User: A phenylalanine sits among the helix residues at the binding site of this Caenorhabditis ankyrin repeat protein (ANK_REP_REGION domain-containing protein). What suits it and its neighbours?

Target: MPAAAEEKATAMLLQCIENGRVDILCSILSQMKNKADFHEQVDVICCSEGTLLHIAVTLDSTDTVSALLANGVNACVQNNEGKTAFQCCKSDAVRNAFVQEVLRAITMSK

Starting minibinder: MSAEEEALVEFLEEKARKLRKIIREVIEKVVEKHGLKSEIARREIKEAKKDEEEIDKKFDKAAKKDPKKAQKILKAIIYKYMDVIFQYMKALQ

Here is the predicted structure of the unmutated complex.
Amino acid sequence: MPAAAEEKATAMLLQCIENGRVDILCSILSQMKNKADFHEQVDVICCSEGTLLHIAVTLDSTDTVSALLANGVNACVQNNEGKTAFQCCKSDAVRNAFVQEVLRAITMSK
Amino acid sequence: MSAEEEALVEFLEEKARKLRKIIREVIEKVVEKHGLKSEIARREIKEAKKDEEEIDKKFDKAAKKDPKKAQKILKAIIYKYMDVIFQYMKALQ
């Protein structure tokens, strides 16, 4: 049952991403990110594109990418082609979402 | 060149400078984690600084071009810095 619960959480997050429900996505991520298995659930390669972040980038959804990054999703994970989600970006708007998050995260860690 | 185009170039220049500073900070953390005991890590820092100097030359050259060419070059520099940042951040994990 633990494996089924893990797959259910990833599937719910993927469904939110595919349907553009950023509000629901953020609510779920906020509840998950205090749990010890957060990264095991959100940073897994879950499809041919890669992680949830790779999928959001493939959809060219700036809001979804920003939400994932702001909630601590790992931007360094490489897909099966050896590419990070940033390397898969199609538009400058999505690339800029990554730039802003890096600038924000480093400032906050000081 | 218009004031608006010069302002955009200035924003891109500032972003590039901030990302270059971040690269230096991340590399220092990699050294602290691994590299005071490792000649390989010291060499990686030296190579990274050499790469930054080469990018800096492109940065200075971009500042002297018309705003549209400067914007294109600066965006390419920023995206290259992002790739480098994520690669080194992976080394910290």
């Amino acid at each position: 049952m633990p494996a089924a619960a893990e797959e259910k959480a990833t599937a719910m997050l993927l469904q939110c991403i595919e349907n553009g429900r950023v509000d629901i996505l953020c609510s779920i991520l906020s509840q998950m990110k205090n749990k010890a298995d957060f990264h095991e659930q959100v940073d897994v390669i879950c499809c041919s594109e890669g992680t949830l972040l790779h999928i959001a980038v493939t959809l060219d959804s700036t809001d979804t990418v920003s939400a994932l990054l702001a909630n601590g999703v790992n931007a360094c994970v490489q897909n099966n082609e050896g590419k990070t989600a940033f390397q898969c970006c199609k538009s400058d708007a999505v690339r800029n979402a990554f730039v802003q998050e890096v600038l924000r995260a480093i400032t906050m860690s000081k | 060149m218009s004031a608006e185009e010069e302002a955009l170039v200035e924003f891109l220049e500032e972003k590039a400078r901030k990302l270059r500073k971040i690269i230096r900070e991340v590399i220092e953390k990699v050294v602290e984690k691994h590299g005071l005991k490792s000649e390989i890590a010291r060499r990686e820092i030296k190579e990274a600084k050499k790469d930054e100097e080469e990018i800096d030359k492109k940065f200075d050259k971009a500042a002297k071009k018309d705003p549209k060419k400067a914007q294109k070059i600066l965006k390419a520099i920023i995206y290259k810095y992002m790739d480098v940042i994520f690669q080194y951040m992976k080394a910290l994990q």

Model: All structures and binding effects here come from computer prediction, not laboratory measurement. That residue is target Phe86, and the binder has its own Phe86 too. Binder helix 3 covers the target's phenylalanine and nearby hydrophobic residues, while helix 1 lies against target Leu103 and Ile106. Mutations always refer to the binder.

User: Is Leu19 to Val, Ile78 to Met and Asp83 to Leu beneficial, detrimental or neutral?

Model: Strongly detrimental, by prediction. Originally Leu19 rests on target Leu103, Ile78 grazes target Val99 and Asp83 meets target Phe86. The candidate has no reliable bound arrangement, so the cause is unclear. The start remains the working design.

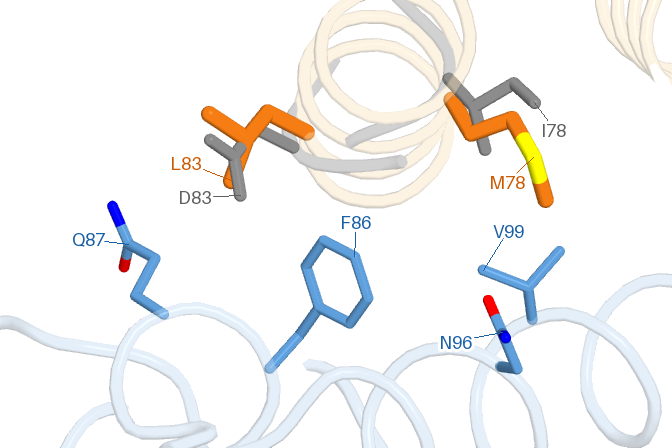
Asp83 to Leu and Ile78 to Met near target Phe86 and Val99, with old side chains gray, new ones orange and target residues blue. Here and below, any dashes link polar atoms that lie close in one sampled model; the description keeps to bonds found in a majority of the models.

User: After Lys15 to Gln, Val26 to Leu and Gln87 to Ala, how well does it bind?

Model: Better, the model predicts. Position 15 on helix 1 trades a hydrogen bond to target Asn96 for light contact with target Asn96, Val99, Gln100 and Leu103. Neutral glutamine may suit that partly hydrophobic surface, but the other mutations, both off the interface, could contribute. This becomes the working design.

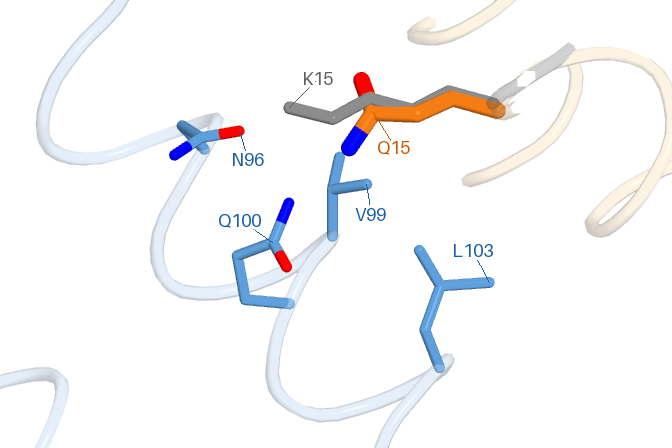
Lys15 to Gln beside target Asn96, Val99, Gln100 and Leu103.

User: Any benefit from Ile40 to Glu, Glu44 to Lys and Tyr79 to Trp?

Model: No predicted benefit or harm, so none is kept. The first two lie on helix 2, off the interface. Tryptophan keeps tyrosine's packing on target Phe86, Asp92 and Arg95 and adds Val99, but loses the hydrogen bond to Asp92. A large ring may matter more than that bond.

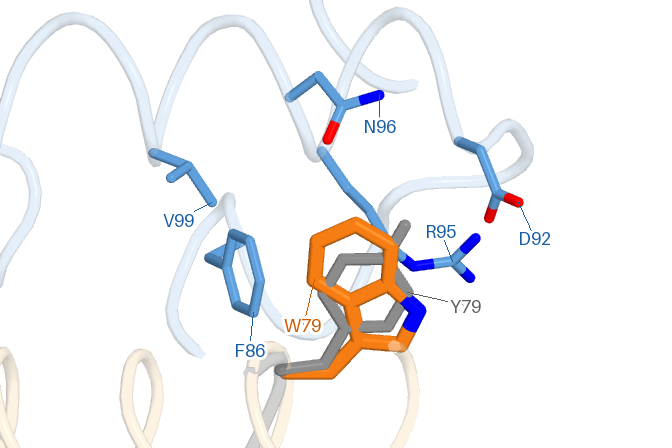
Tyr79 to Trp among target Phe86, Asp92, Arg95 and Val99.

User: Does Lys75 to Ser, Phe86 to Tyr and Lys90 to Arg bind more tightly than the working design?

Model: About as tightly, in the model, so the working design stays. Serine loses the salt bridge to target Asp92. Tyrosine keeps the ring's packing except on target Cys76, whose backbone now takes a hydrogen bond from Arg90, replacing lysine's bond to target Gln78. Gains and losses may cancel.

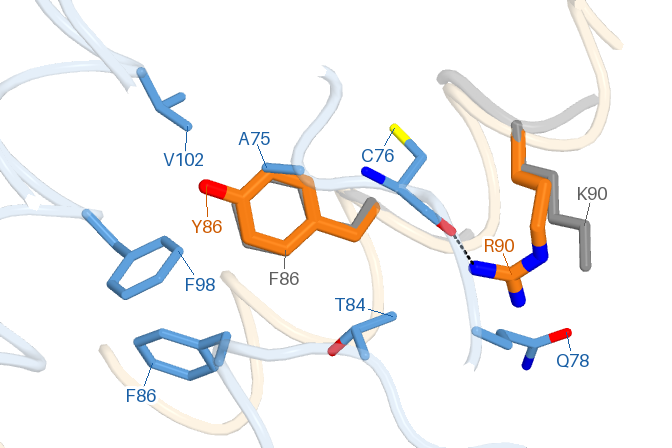
Phe86 to Tyr and Lys90 to Arg near target Cys76, Gln78 and Phe86.

User: Rate Glu5 to Leu, Glu39 to Lys and Met89 to Gln for affinity.

Model: Null, most likely, by prediction, and none carries forward. Positions 5 and 39 make no lasting target contact, and glutamine only brushes target Cys76, as methionine does.

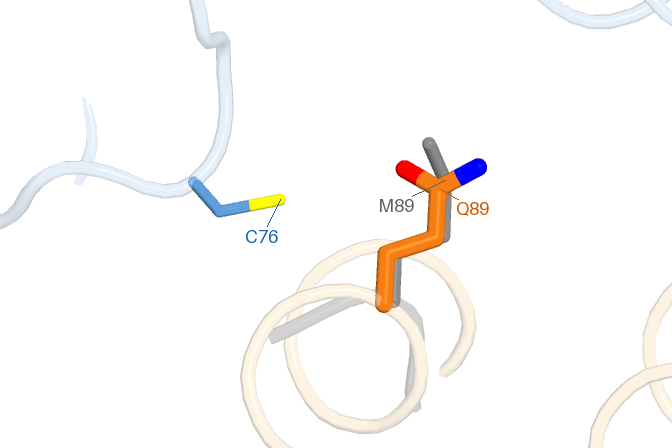
Met89 to Gln beside target Cys76.

User: Should I prioritize Lys75 to Ser, Met82 to Phe and Met89 to Leu?

Model: No, predicted binding falls sharply, with no dependable placement on the target. Met82, on helix 3, normally nestles among target Phe86, Phe98, Val99 and Val102, where a rigid ring may not fit. Ser75 appears in an earlier neutral candidate, and Met89 is peripheral, so position 82 is the main suspect.

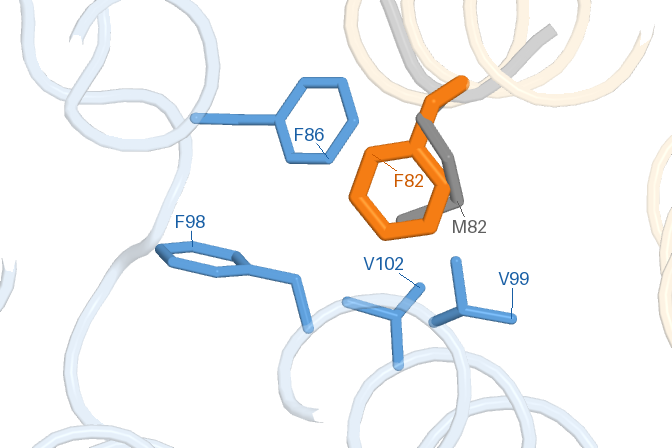
Met82 to Phe among target Phe86, Phe98, Val99 and Val102.

User: Which label fits Gln15 to Met, Ile22 to Val and Ile78 to Arg?

Model: Very detrimental, as modelled. Met15 only skims target Gln100, while Val22 keeps target Ile106 and adds Leu103. Arg78 swaps a light touch on target Val99 for a hydrogen bond to Asn96. Binder Ile85 loses target Val102 and Lys90 its hydrogen bond, suggesting that the long, charged arginine may displace helix 3.

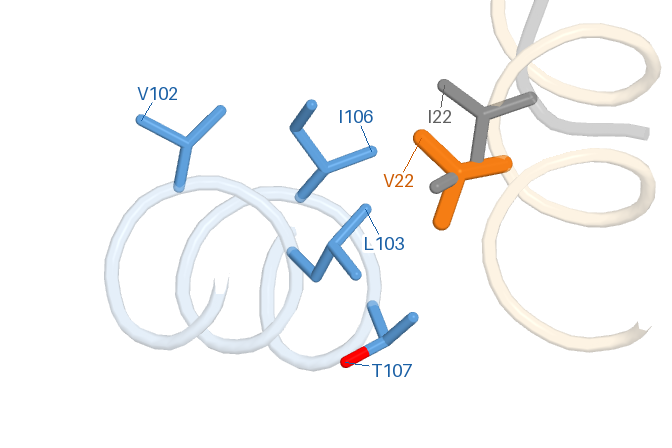
Ile22 to Val near target Leu103 and Ile106.

User: How does it bind after Tyr79 to Glu, Asp83 to Gln and Lys90 to Asn?

Model: Less well, by prediction. Glu79 keeps only target Phe86, losing Arg95 and Asp92, whose negative charge may repel it. Gln83 touches target Gln87 as aspartate does, and the shorter Asn90 gives up the bond to target Gln78 to rest on Cys76.

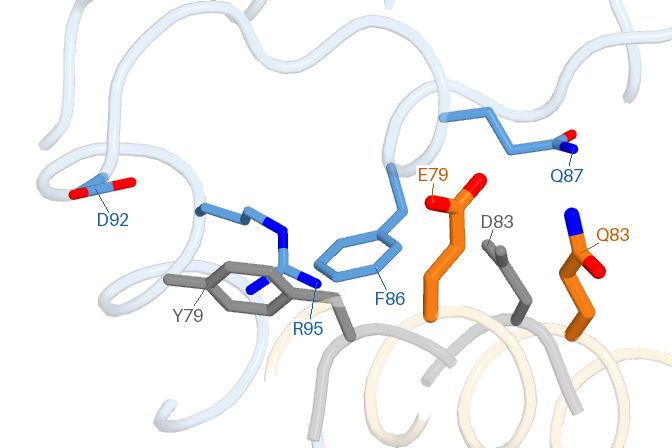
Tyr79 to Glu and Asp83 to Gln near target Phe86, Gln87, Asp92 and Arg95.

User: Is anything gained from Phe11 to Lys, Ile23 to Ala and Ala41 to Val?

Model: Yes, a predicted benefit, making this the working design. Phe11's faint contact with target Gln100 disappears, and positions 23 and 41 stay off the interface. Binder Lys90 now leans on target Gln78 without a hydrogen bond. These contacts don't explain the gain; the binder's own packing might.

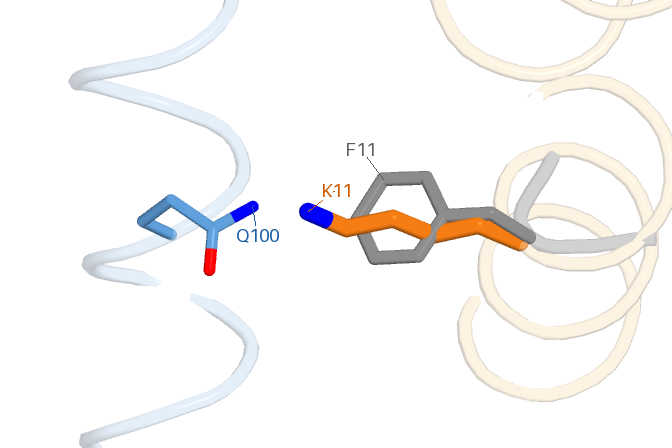
Phe11 to Lys near target Gln100.

User: Is binding tighter with Gln15 to Leu, Lys18 to Arg and Tyr79 to Leu?

Model: No, it is computed to be weaker. Leu15 moves from target Leu103 to Val99, while Arg18 stays on Leu103. Leu79 reaches target Phe86 but not Asp92 or Arg95, and binder Ile78, Met82 and Ile85 all lose packing. Hydrophobicity alone seems a poor substitute for the ring.

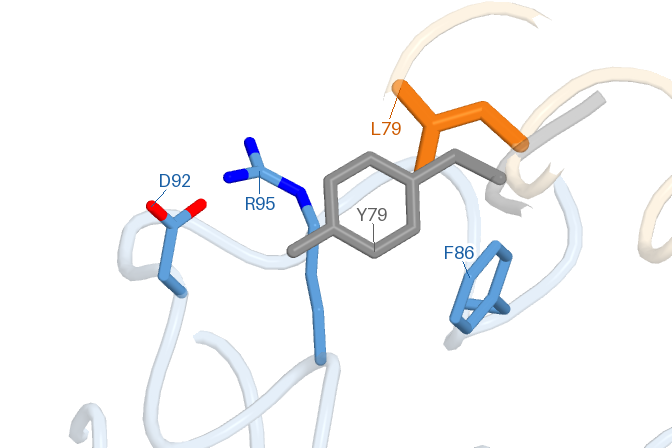
Tyr79 to Leu beside target Phe86, Asp92 and Arg95.

User: How do Tyr79 to Asp, Phe86 to Leu and Gln93 to Met rate?

Model: Negative for predicted affinity. Asp79 forms a salt bridge with target Arg95 but loses Asp92. Leu86 retreats from target Cys76, Phe86, Phe98 and Val102, touching just Ala75 and Thr84. Met93, at the binder's tail, drops the hydrogen bond to target Asn74. The new charge pair apparently cannot offset these losses.

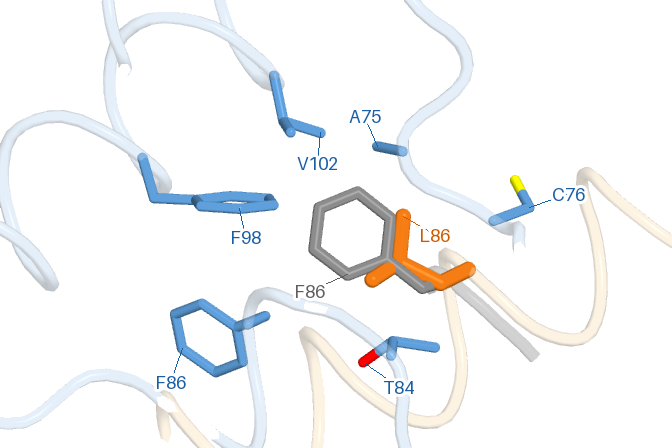
Phe86 to Leu near target Ala75, Thr84, Phe86 and Phe98.

User: Is Leu19 to Ala, Met82 to Lys and Lys90 to Arg worth making?

Model: No, expected binding drops steeply, and no trustworthy complex emerges. Lysine would bury a charge in Met82's hydrophobic pocket, and alanine would shorten the reach to target Leu103. Arg90, beside target Gln78, is less suspect, having appeared in a neutral candidate.

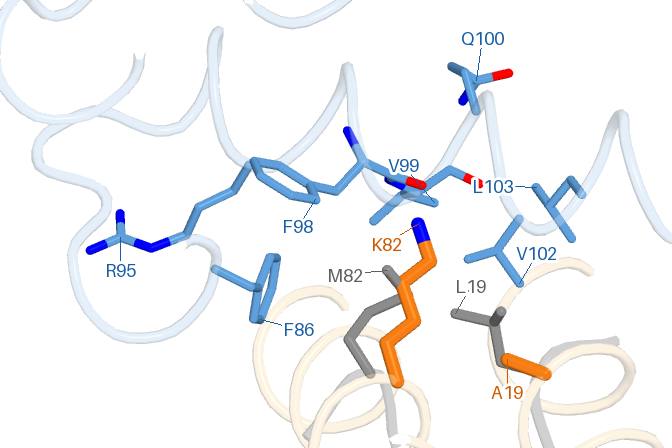
Met82 to Lys and Leu19 to Ala, overlaid on the working design's pose near target Phe98, Val99 and Leu103.

User: How would you label Met82 to Arg, Asp83 to Asn and Met89 to Ser?

Model: Severely detrimental in the prediction, with the binder's position unresolved. Arginine again brings charge to the pocket, a plausible cause, though Asp83's contact with target Phe86 and Met89's with target Cys76 are also at stake.

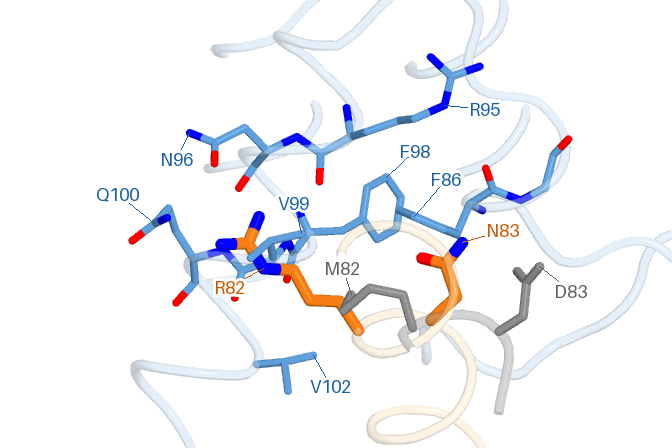
Met82 to Arg and Asp83 to Asn, overlaid on the working design's pose near target Phe86, Gln87 and Phe98.

User: How is binding after Gln15 to Ile, Leu19 to Ile and Lys90 to His?

Model: Probably poorer, the model says. Both isoleucines still meet target Leu103 and histidine still meets target Gln78, although binder Phe86 loses target Cys76. Such similar contacts explain little; isoleucine's branching near the backbone may suit helix 1 less well.

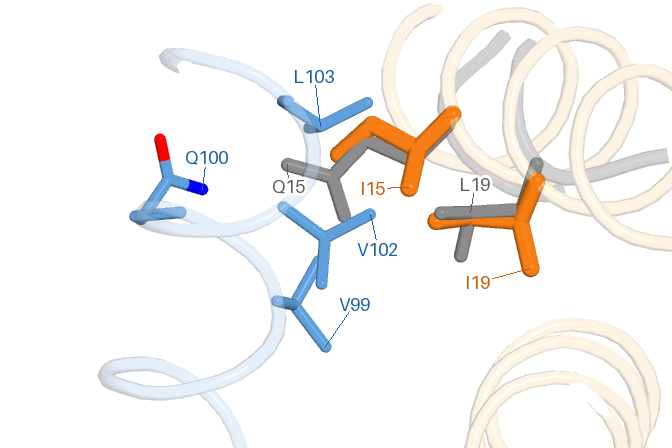
Leu19 to Ile and Gln15 to Ile near target Val99 and Leu103.

User: Do Met82 to Gln, Asp83 to Asn and Ile85 to Val help?

Model: No, they are a large predicted liability, leaving no credible docked structure. Glutamine is about methionine's size but polar, so even an uncharged amide may be unwelcome in the pocket. Valine could also weaken the packing on target Val102, and Asn83 alters a neighbour of target Phe86.

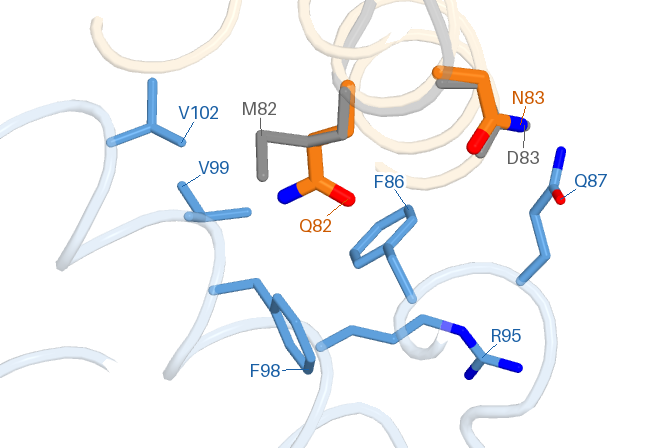
Met82 to Gln and Asp83 to Asn, overlaid on the working design's pose near target Phe86, Phe98 and Val102.

User: Does Lys18 to Leu, Lys75 to Tyr and Tyr79 to His grip more tightly?

Model: Less tightly, as computed. Leu18 keeps target Leu103, but Tyr75 replaces the salt bridge to target Asp92 with a glancing touch. The smaller His79 ring retains only target Phe86, so the hold on target Asp92 and Arg95 largely vanishes.

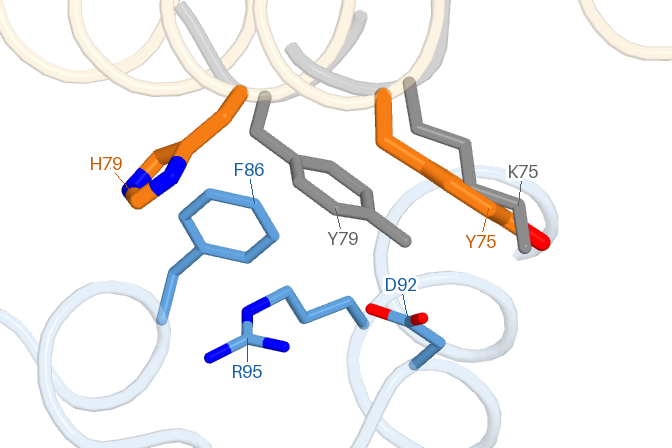
Tyr79 to His and Lys75 to Tyr near target Phe86, Asp92 and Arg95.

User: What is the rating for Gln15 to Leu, Leu19 to Met and Asp83 to Asn?

Model: Strongly negative, by prediction. Leu15 shifts from target Leu103 to Val99, Met19 spans both, and Asn83 loosens from target Phe86. Binder Tyr79 loses its hydrogen bond, Met82 loses target Phe98 and Ile85 loses target Val102. New helix 1 packing may come at helix 3's expense.

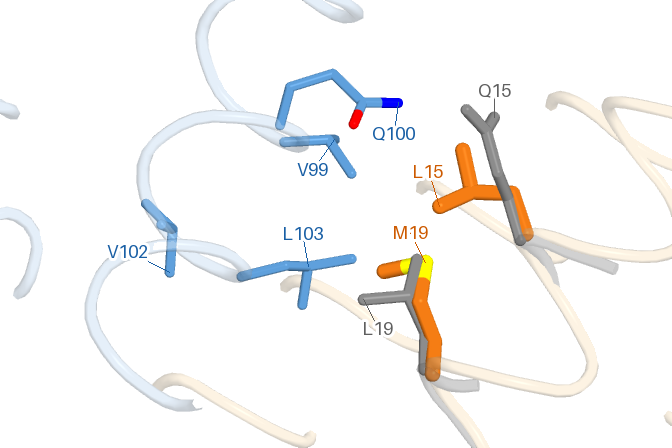
Gln15 to Leu and Leu19 to Met near target Val99 and Leu103.

User: Should Leu19 to Ile, Ile78 to Leu and Met82 to Tyr get priority?

Model: No, modelled binding falls a long way, and the binder finds no convincing seat. Tyrosine may be too bulky for Met82's pocket, while the other mutations reshape side chains lying against target Leu103 and Val99.

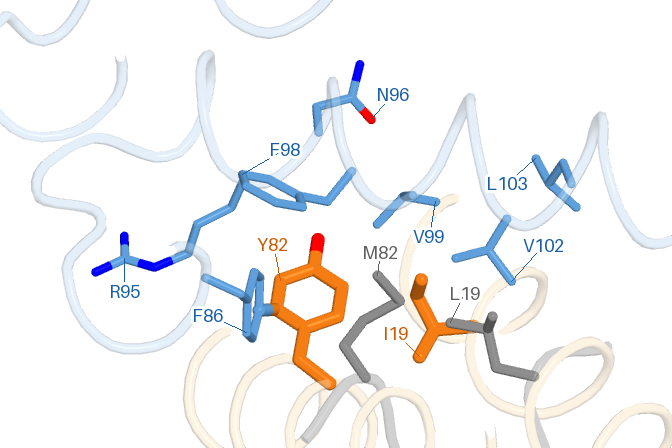
Met82 to Tyr and Leu19 to Ile, overlaid on the working design's pose near target Phe86, Phe98 and Leu103.

User: Which design is best overall, and what does this target want?

Model: The working design, carrying Lys15 to Gln, Val26 to Leu, Gln87 to Ala, Phe11 to Lys, Ile23 to Ala and Ala41 to Val. It is predicted to bind far better than the start, with a confidently modelled interface.

Final sequence: MSAEEEALVEKLEEQARKLRKIARELIEKVVEKHGLKSEIVRREIKEAKKDEEEIDKKFDKAAKKDPKKAQKILKAIIYKYMDVIFAYMKALQ

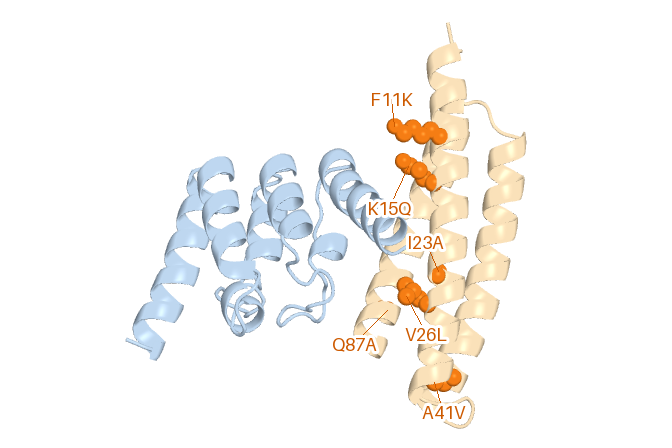
The final complex, with the target pale blue, the binder pale orange and changed side chains as orange spheres.

Mutations come in groups, so individual roles are inferred. The predictions favor flexible, nonpolar Met82 in the pocket of target Phe86, Phe98, Val99 and Val102, flanked by binder Ile78, Ile85 and an aromatic ring at 86. Binder position 79 wants tyrosine or tryptophan spanning target Phe86, Asp92 and Arg95. On helix 1, they favor Gln15 and Leu19 against target Leu103 and Ile22 against target Ile106. Binder positions 75, 89 and 90 look more forgiving.

The predictions argue against charged, polar or aromatic replacements for Met82, smaller side chains at 79, hydrophobic replacements for Gln15, and the changes tried at Leu19, Ile78 and Asp83.